Substitutions in a minibinder against a DUF4265 domain-containing protein from Xylophilus rhododendri

Target sequence: MDTKLVKVLLEVAPADWHSVSTETLWASPMGDHLYQLKNSPFFTKGFSYLDIVRAEFSDDAGFLVVKEVVGKSGHSTYAIWIANGIEGNADFSMHWQSLEKAGCTYEGAHGQLISVDVPASADVVEAFRLMQAGEDAGVWHFQEQNYEHAVLWSGQVQAEQAAHTEGQDQK

Starting binder: REFRRPFNFADNPDLQIAFLEWLLRLLDENEGGGHIDFYDSEVHPDSPERAAEFRAKLEARLAEAEAKAR

Predicted complex (target, then binder):
């Protein structure tokens, strides 16, 4: 199979804590202006590993520019920033090992920023809990970049928490 | 606690300062090209003019964060 990858350009929303305006990713051509993303973005929200996107070449940008997601992969994407760095950081290694065991992988940038892929087959609620635990322990800061899992996150979690707290306390 | 998490970097000026300084350092390491290499991802201010604009925007945001941290 030809696995030759091409670069696609994502436009990053300007209303963020940084001034990054564009980011490129590797993608596998699928024909008909469709591409499957082959890595996870560090800055751009709304995209995940293996998403199928429509892209059009822009003479001004000199790149294929992503226009929309046409097929969600079911993967979710998180950004984690480790202010103290990854290298030689036992606390990072310990907390990351739990996420790795949950099925997550990452791509790193300059030893301090990682883009985390949570596969569709992974328990995203557990992955979130583990990311939160690392932040609570002071190991990293994290942000959701894209959520594509089928699990109803806000409604399901809120209902479970309310039932656990309200039902027990009021009785 | 919500199951979904927005990035809280912008709500902590000291953290934002550290992150913006890190980005500016990466830009310095890519002098002349204006690219920041994130392995399989790249941040592209895709001309010297746009690289200068990107740096200026980062510096302006850094100044804003520094003012908030005082």
């Amino acid at each position: 199979m030809d696995t030759k990858l091409v670069k696609v350009l994502l436009e990053v929303a300007p209303a963020d804590w940084h001034s990054v305006s564009t980011e490129t990713l590797w993608a596998s051509p699928m024909g008909d202006h469709l591409y499957q993303l082959k890595n996870s973005p560090f800055f751009t929200k709304g995209f995940s590993y293996l998403d199928i996107v429509r892209a059009e070449f822009s003479d001004d940008a000199g790149f294929l520019v992503v226009k929309e997601v046409v097929g969600k992969s079911g993967h979710s994407t998180y950004a984690i920033w480790i202010a103290n760095g990854i290298e030689g950081n036992a606390d990072f290694s310990m907390h990351w090992q739990s996420l790795e065991k949950a099925g997550c992988t990452y791509e790193g940038a300059h030893g301090q920023l990682i883009s985390v892929d949570v596969p569709a087959s992974a328990d995203v609620v557990e992955a979130f809990r583990l990311m939160q635990a690392g932040e609570d322990a002071g190991v990293w800061h994290f942000q959701e970049q894209n959520y594509e899992h089928a699990v109803l996150w806000s409604g399901q979690v809120q209902a479970e928490q309310a039932a656990h707290t309200e039902g027990q306390d009021q009785k | 606690r919500e199951f979904r998490r927005p990035f809280n970097f912008a709500d902590n000026p000291d953290l934002q300062i550290a992150f913006l300084e890190w980005l500016l350092r990466l830009l310095d390491e890519n002098e002349g090209g204006g690219h920041i290499d994130f392995y399989d991802s790249e941040v592209h201010p895709d001309s010297p003019e746009r690289a200068a604009e990107f740096r200026a925007k980062l510096e302006a945001r850094l100044a804003e964060a520094e003012a908030k941290a005082r």

Every structure and outcome here reflects a computed prediction of the interface, and none was measured in a laboratory.

Design 1. The binder received tryptophan in place of Leu20, serine in place of Trp22 and leucine in place of Phe38. The combination was computed to be about neutral, so the start remained the running best. Trp20 packed against target Trp17 and His18, which leucine had only grazed. Ser22 gave up target Leu113 but hydrogen-bonded to target Trp81, while Leu38 lost most of the packing on target Phe42, Phe43, Ala109 and His110. The pose shifted, and gains may have offset losses.

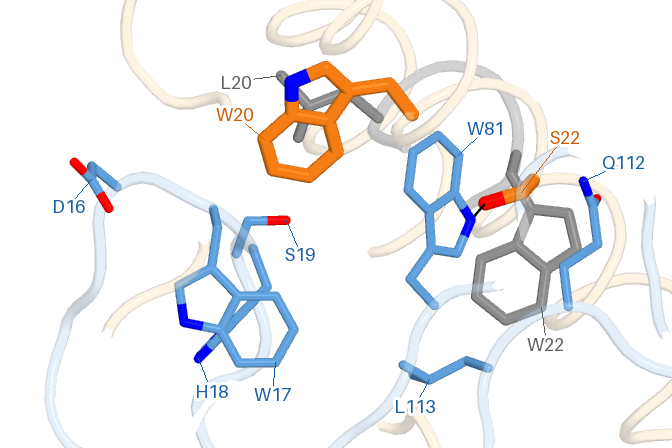
Serine in place of Trp22 and tryptophan in place of Leu20 near target Trp17, His18, Trp81 and Gln112, with old side chains gray, new ones orange and target residues blue. Each close-up shows one of several predicted models, with close polar atoms joined by dashes; the text counts only contacts that most of the models share.

Design 2. Lysine in place of Arg1, serine in place of Phe9 and tyrosine in place of Gln16 were computed to be unfavorable against the start. No reliable pose emerged, so the new contacts were unknown. Phe9 had rested on target Trp17 and Trp81, and Arg1 had formed a salt bridge with target Asp136. Removing an aromatic ring from between two tryptophans was one plausible cost.

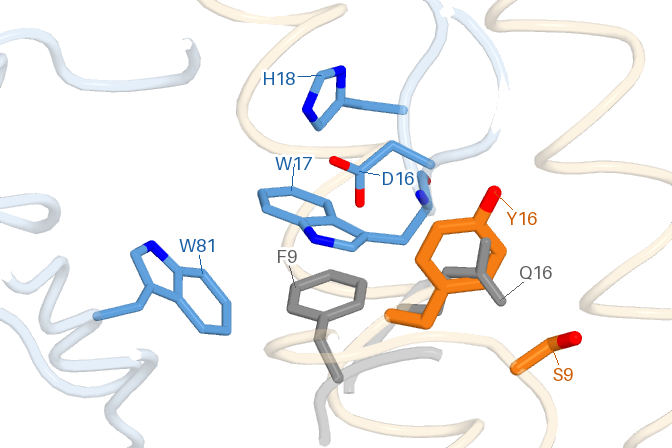
Serine in place of Phe9 and tyrosine in place of Gln16, laid onto the earlier pose near target Trp17 and Trp81.

Design 3. With histidine in place of Arg1 and lysine in place of Arg5, the change was computed to be favorable, and this became the running best. His1 traded contacts with target Gln132 and Asp136 for packing on target Trp153. Lys5 kept the salt bridge to target Glu135 and the packing on Phe142, adding target Phe128 and a backbone hydrogen bond to Glu144. Lysine's carbon chain and charged tip seemed suited to aromatic rings beside an acid.

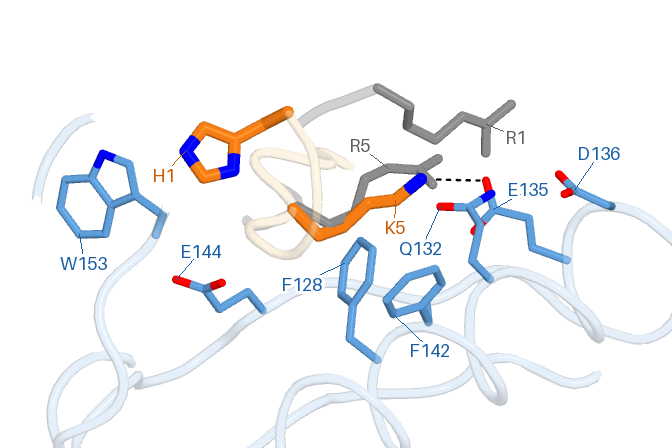
Lysine in place of Arg5 and histidine in place of Arg1, with target Phe128, Glu135, Phe142, Glu144 and Trp153.

Design 4. Serine in place of Arg4 and isoleucine in place of Phe54 were computed to be unfavorable relative to design 3. Arg4 had paired with target Glu144 and lain against target Tyr147 and Trp153, whereas short, neutral serine only brushed that region. Ile54 lost the phenylalanine's contact with target Ser19 and Val20. Either loss of reach could have been responsible.

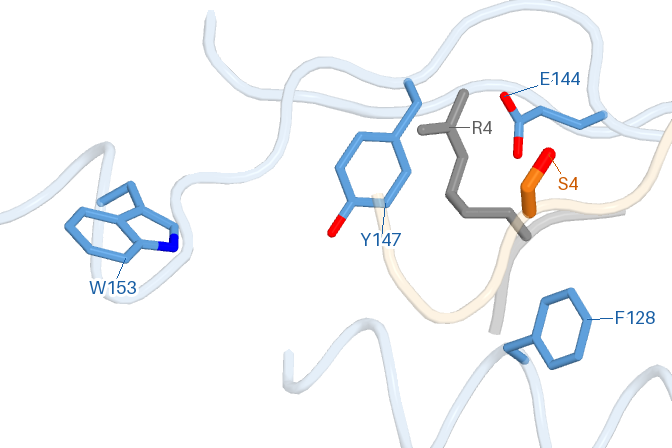
Serine in place of Arg4, with target Phe128, Glu144, Tyr147 and Trp153.

Design 5. This design had serine in place of Phe3, phenylalanine in place of Asp14 and isoleucine in place of Val43. Computed to be favorable, it replaced design 3 as the running best. Ser3 abandoned a broad hydrophobic patch, including target Phe128, Tyr147 and Trp153, for a hydrogen bond to the backbone of target Glu144. Neither Phe14 nor Ile43 held a steady contact. Nearby, binder Lys5 gained a bond to the backbone of target Phe142, and binder Phe7 reached target Ala79 and Trp81, so the loop may have settled better.

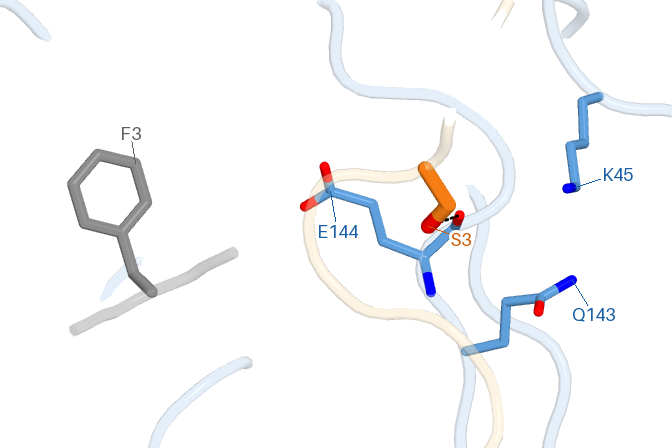
Serine in place of Phe3 near target Lys45, Gln143 and Glu144, with the old binder laid onto the new pose.

Design 6. Glycine in place of Tyr39, serine in place of Glu42 and tyrosine in place of His44 were computed to be strongly favorable, giving a new running best. Gly39 surrendered packing on target Trp26. Ser42 left the glutamate's contacts at target Val20 and Ser21 and paired backbone to backbone with target Thr24. Where histidine had lacked a steady partner, Tyr44 hydrogen-bonded to target Lys7 and Thr24 and packed on target Phe63. Strand pairing, reinforced by a ring with a hydroxyl, probably helped, though the three effects could not be separated.

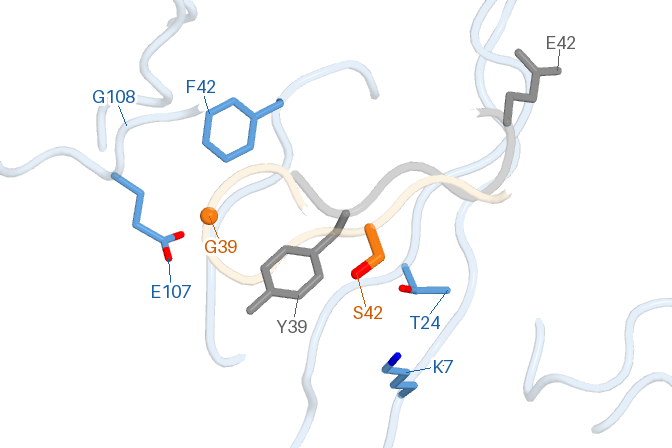
Serine in place of Glu42 and glycine in place of Tyr39 near target Lys7, Thr24, Phe42 and Glu107, with the old binder laid onto the new pose.

Design 7. Serine in place of Arg4, phenylalanine in place of Leu20 and phenylalanine in place of His35 came next, and were computed to be strongly unfavorable against design 6. Arg4 had barely met target Glu144 in that design, and Ser4 made a backbone hydrogen bond to it. Phe20 packed on target Trp17 and His18, and Phe35 on target Phe63. Binder Leu23 lost target His18 and binder Ser41 lost target Glu23, but the contacts did not explain so large a decline.

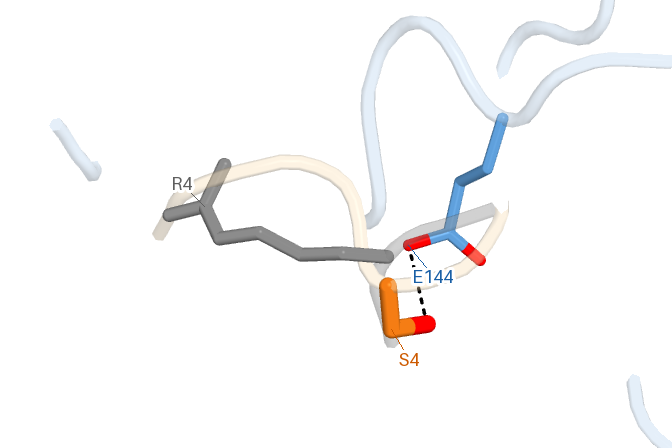
Serine in place of Arg4, beside target Glu144.

Design 8. For phenylalanine in place of Leu20 together with leucine in place of Phe38, the computed effect was strongly unfavorable. Phe20 again reached target Trp17 and His18, while binder Gln16 and Leu23 lost their contacts with that loop, perhaps through crowding. Leu38 kept target Phe42, Phe43 and Ala109 but lost His110 and Leu113, suggesting that it filled the hydrophobic site less fully. Design 1 had tolerated a similar pair, though in a shifted pose and with serine at binder position 22.

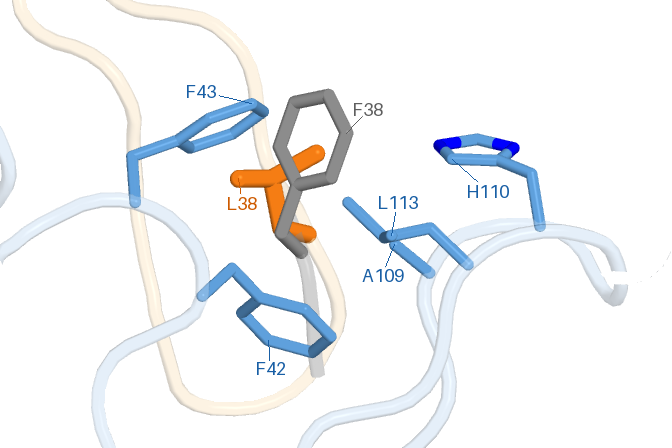
Leucine in place of Phe38, with target Phe42, Phe43, Ala109, His110 and Leu113.

Design 9. Serine in place of Glu2 and aspartate in place of Phe9 were computed to be unfavorable, leaving design 6 as the running best. Binder position 2 hardly engaged the target with either residue. Asp9 lost the packing on target Trp17 and lay at the edge of contact with target Asp16. Exchanging a hydrophobic ring for an acid near another acid seemed the likelier cause.

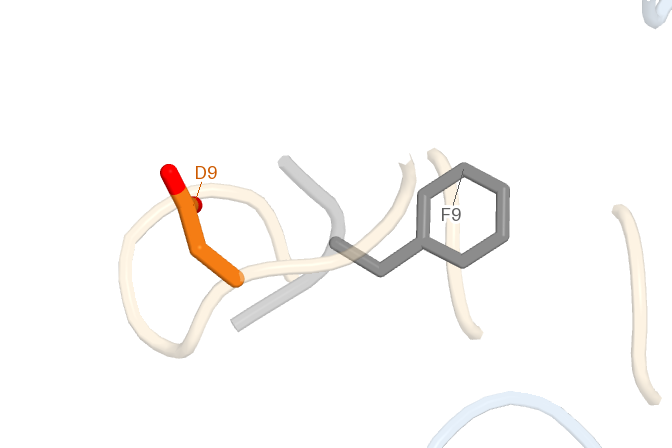
Aspartate in place of Phe9, with the old binder laid onto the new pose and no target residue close enough to draw.

Design 10. The substitutions were lysine in place of Arg4, leucine in place of Phe38 and isoleucine in place of Ser41. Together they were computed to be strongly unfavorable against design 6. Lys4 only skimmed target Glu144, as arginine had, and Leu38 again lost target His110 and Leu113. Ser41 had hydrogen-bonded to target Glu23, Asn39 and the backbone of Ser40. Isoleucine packed on target Leu25, Asn39 and Phe42, but without a hydroxyl it probably left those polar groups poorly served.

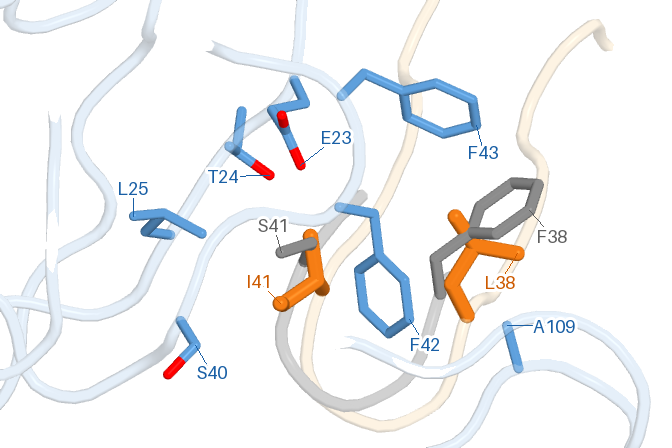
Isoleucine in place of Ser41 and leucine in place of Phe38, with target Glu23, Leu25, Ser40, Phe42 and Phe43.

Design 11. Serine in place of Glu2, glutamate in place of Pro6, methionine in place of Leu23 and lysine in place of Arg61 were computed to be favorable, and the design became the running best. Glu6 formed a salt bridge with target Lys45 and packed on target Gln143, where proline had made little contact. Flexible Met23 reached target Phe43, whereas leucine had rested on target His18. Lys61 kept only the bond to the backbone of target Ala15, losing target Asp16, His18 and Ser19, and Ser2 had no steady partner. The new charge pair and hydrophobic contact may have outweighed those losses.

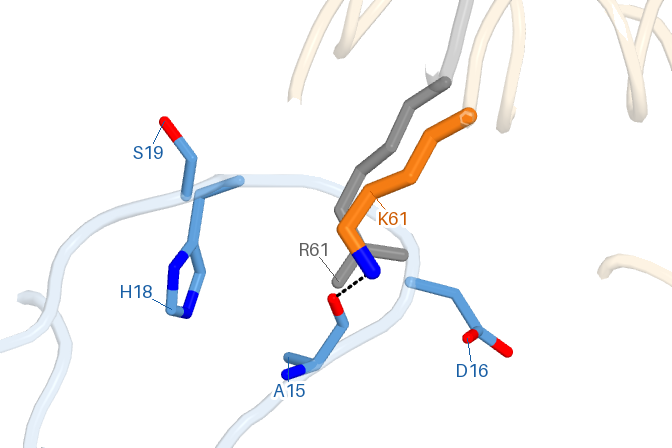
Lysine in place of Arg61, with target Ala15, Asp16, His18 and Ser19.

Design 12. Against design 11, glycine in place of Asn8, glutamate in place of Ala18 and proline in place of Asp40 were computed to be strongly unfavorable. Binder position 8 stayed out of steady contact, and Glu18 only grazed target Trp81 and Ala83. Pro40 removed a like charge near target Glu107, but also lost the backbone hydrogen bond to it and the packing on target Trp26. Proline's lack of a backbone NH may have mattered, as may a looser loop with glycine.

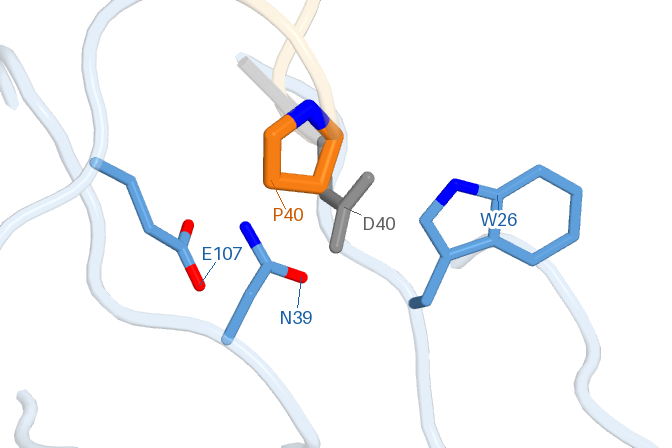
Proline in place of Asp40, with target Trp26, Asn39 and Glu107.

Design 13. This design combined aspartate in place of Arg4, phenylalanine in place of Leu20, leucine in place of Phe38 and proline in place of Asp40. It was computed to be strongly unfavorable. In the running best, Arg4 formed a salt bridge with target Glu144 and packed on target Tyr147 and Trp153, all of which aspartate lost. Leu38 lost target His110, and Pro40 exchanged its backbone bond to target Glu107 for one to Asn39. Phe20 added target His18, apparently without compensating.

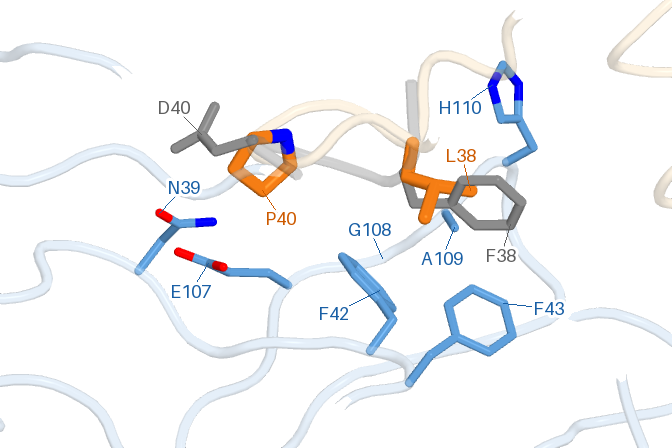
Proline in place of Asp40 and leucine in place of Phe38, with target Asn39, Phe42, Phe43, Glu107 and His110.

Design 14. With threonine in place of Lys5, tryptophan in place of Ser41 and histidine in place of Leu58, the computed outcome was strongly unfavorable. Thr5 made a backbone bond to target Lys45 but lost the salt bridge to target Glu135, the aromatic packing and the backbone pairing with Glu144. Trp41 packed on target Glu23, Phe42 and Phe43 at the expense of serine's hydrogen bonds, much as isoleucine had. His58 added target Val20 and a bond to the Ser19 backbone. The lost polar interactions probably counted for more than the added packing.

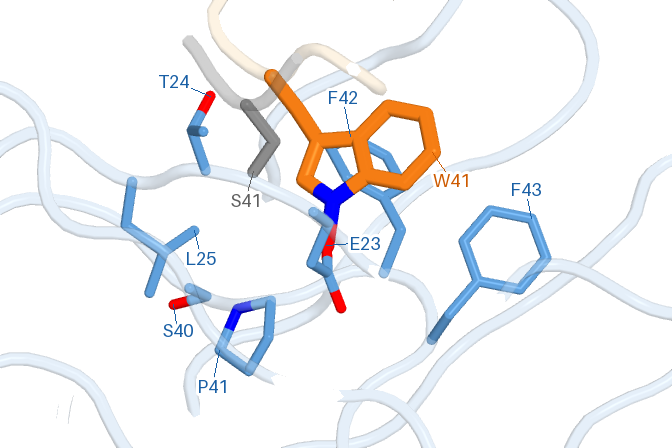
Tryptophan in place of Ser41, with target Glu23, Ser40, Phe42 and Phe43.

Design 15. Serine in place of Gln16 and aspartate in place of Lys57 were computed to be strongly unfavorable as well. Gln16 had packed on target Asp16 and hydrogen-bonded to its backbone, which the shorter serine failed to reach. Asp57 kept contact with target Ser19 and added a hydrogen bond. It also brought negative charge toward a loop carrying target Asp16, though the contacts explained the size of the effect only in part.

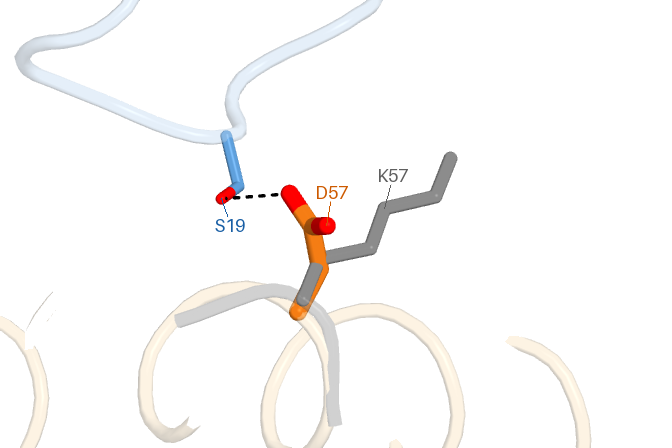
Aspartate in place of Lys57, beside target Ser19.

Design 16. Aspartate in place of Arg4, tyrosine in place of Phe7, leucine in place of Phe9 and proline in place of Asp40 were computed to be unfavorable against design 11. Tyr7 preserved the phenylalanine's contacts with target Trp17, Ala79 and His141 through Gln143. Leu9 kept target Trp17 and exchanged Asp16 for Trp81 and His141. The likelier costs were Asp4, which set a like charge beside target Glu144, and Pro40, which again lost the backbone bond to target Glu107.

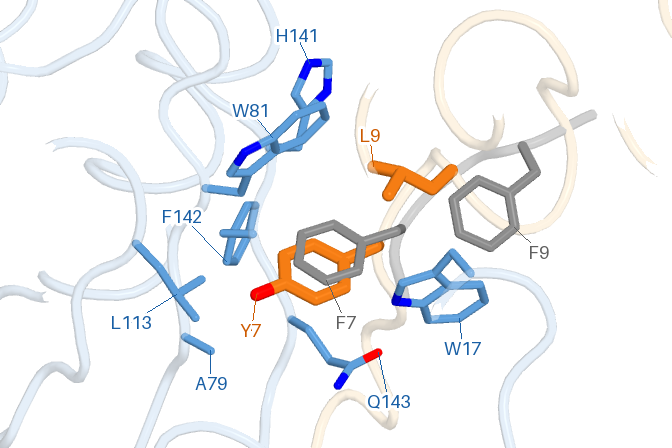
Tyrosine in place of Phe7 and leucine in place of Phe9, with target Trp17, Ala79, Trp81, His141 and Gln143.

Design 17. The binder took serine in place of Arg4, leucine in place of Phe38 and arginine in place of Asp40, a set computed to be unfavorable against the running best. Arg40 turned the like-charge encounter with target Glu107 into a salt bridge and kept both backbone bonds, though it lost packing on target Trp26. Ser4 lost the arginine's salt bridge and aromatic packing, and Leu38 lost target His110. These losses could have masked a benefit at position 40.

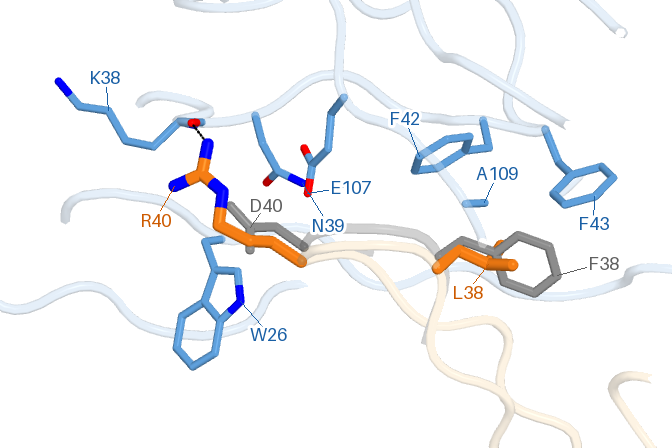
Arginine in place of Asp40 and leucine in place of Phe38, with target Trp26, Lys38, Phe42, Phe43 and Glu107.

Design 11 was the overall best, carrying the substitutions from designs 3, 5, 6 and 11. It was computed to be strongly favorable relative to the start, with a confidently predicted interface.

Final binder: HSSRKEFNFADNPFLQIAFLEWMLRLLDENEGGGHIDFGDSSIYPDSPERAAEFRAKLEAKLAEAEAKAR

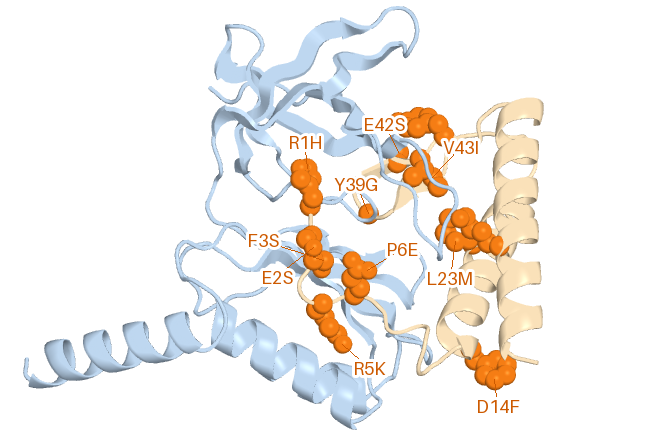
The final complex, with the target pale blue, the binder pale orange and the side chains that differ from the start shown as orange spheres.

No substitution was tested alone, so each preference was an inference. In the binder's first loop, the predictions favored long cationic side chains at positions 4 and 5, facing target Glu144 and Glu135 and the rings around them, and an acid at position 6 facing target Lys45. They favored hydrophobic packing from binder Phe7, Phe9, Leu15, Phe19, Trp22 and Met23 across target Trp17, Phe43, Trp81, Leu113 and His141, with binder Gln16 reaching target Asp16.

Along the binder's strands, the predictions favored Phe38 against target Phe42, Phe43 and His110, a backbone at position 40 free to hydrogen-bond, and a small hydroxyl at position 41. They also favored binder Gly39, Ser42 and Tyr44 as a set, the last two securing target Thr24, Lys7 and Phe63.

Choices to avoid, on these predictions, were short or acidic residues at binder position 4, threonine at 5, small polar residues at 9, phenylalanine at 20, leucine at 38, proline at 40 and bulky hydrophobic residues at 41. Added packing was repeatedly insufficient when established hydrogen bonds or salt bridges were lost.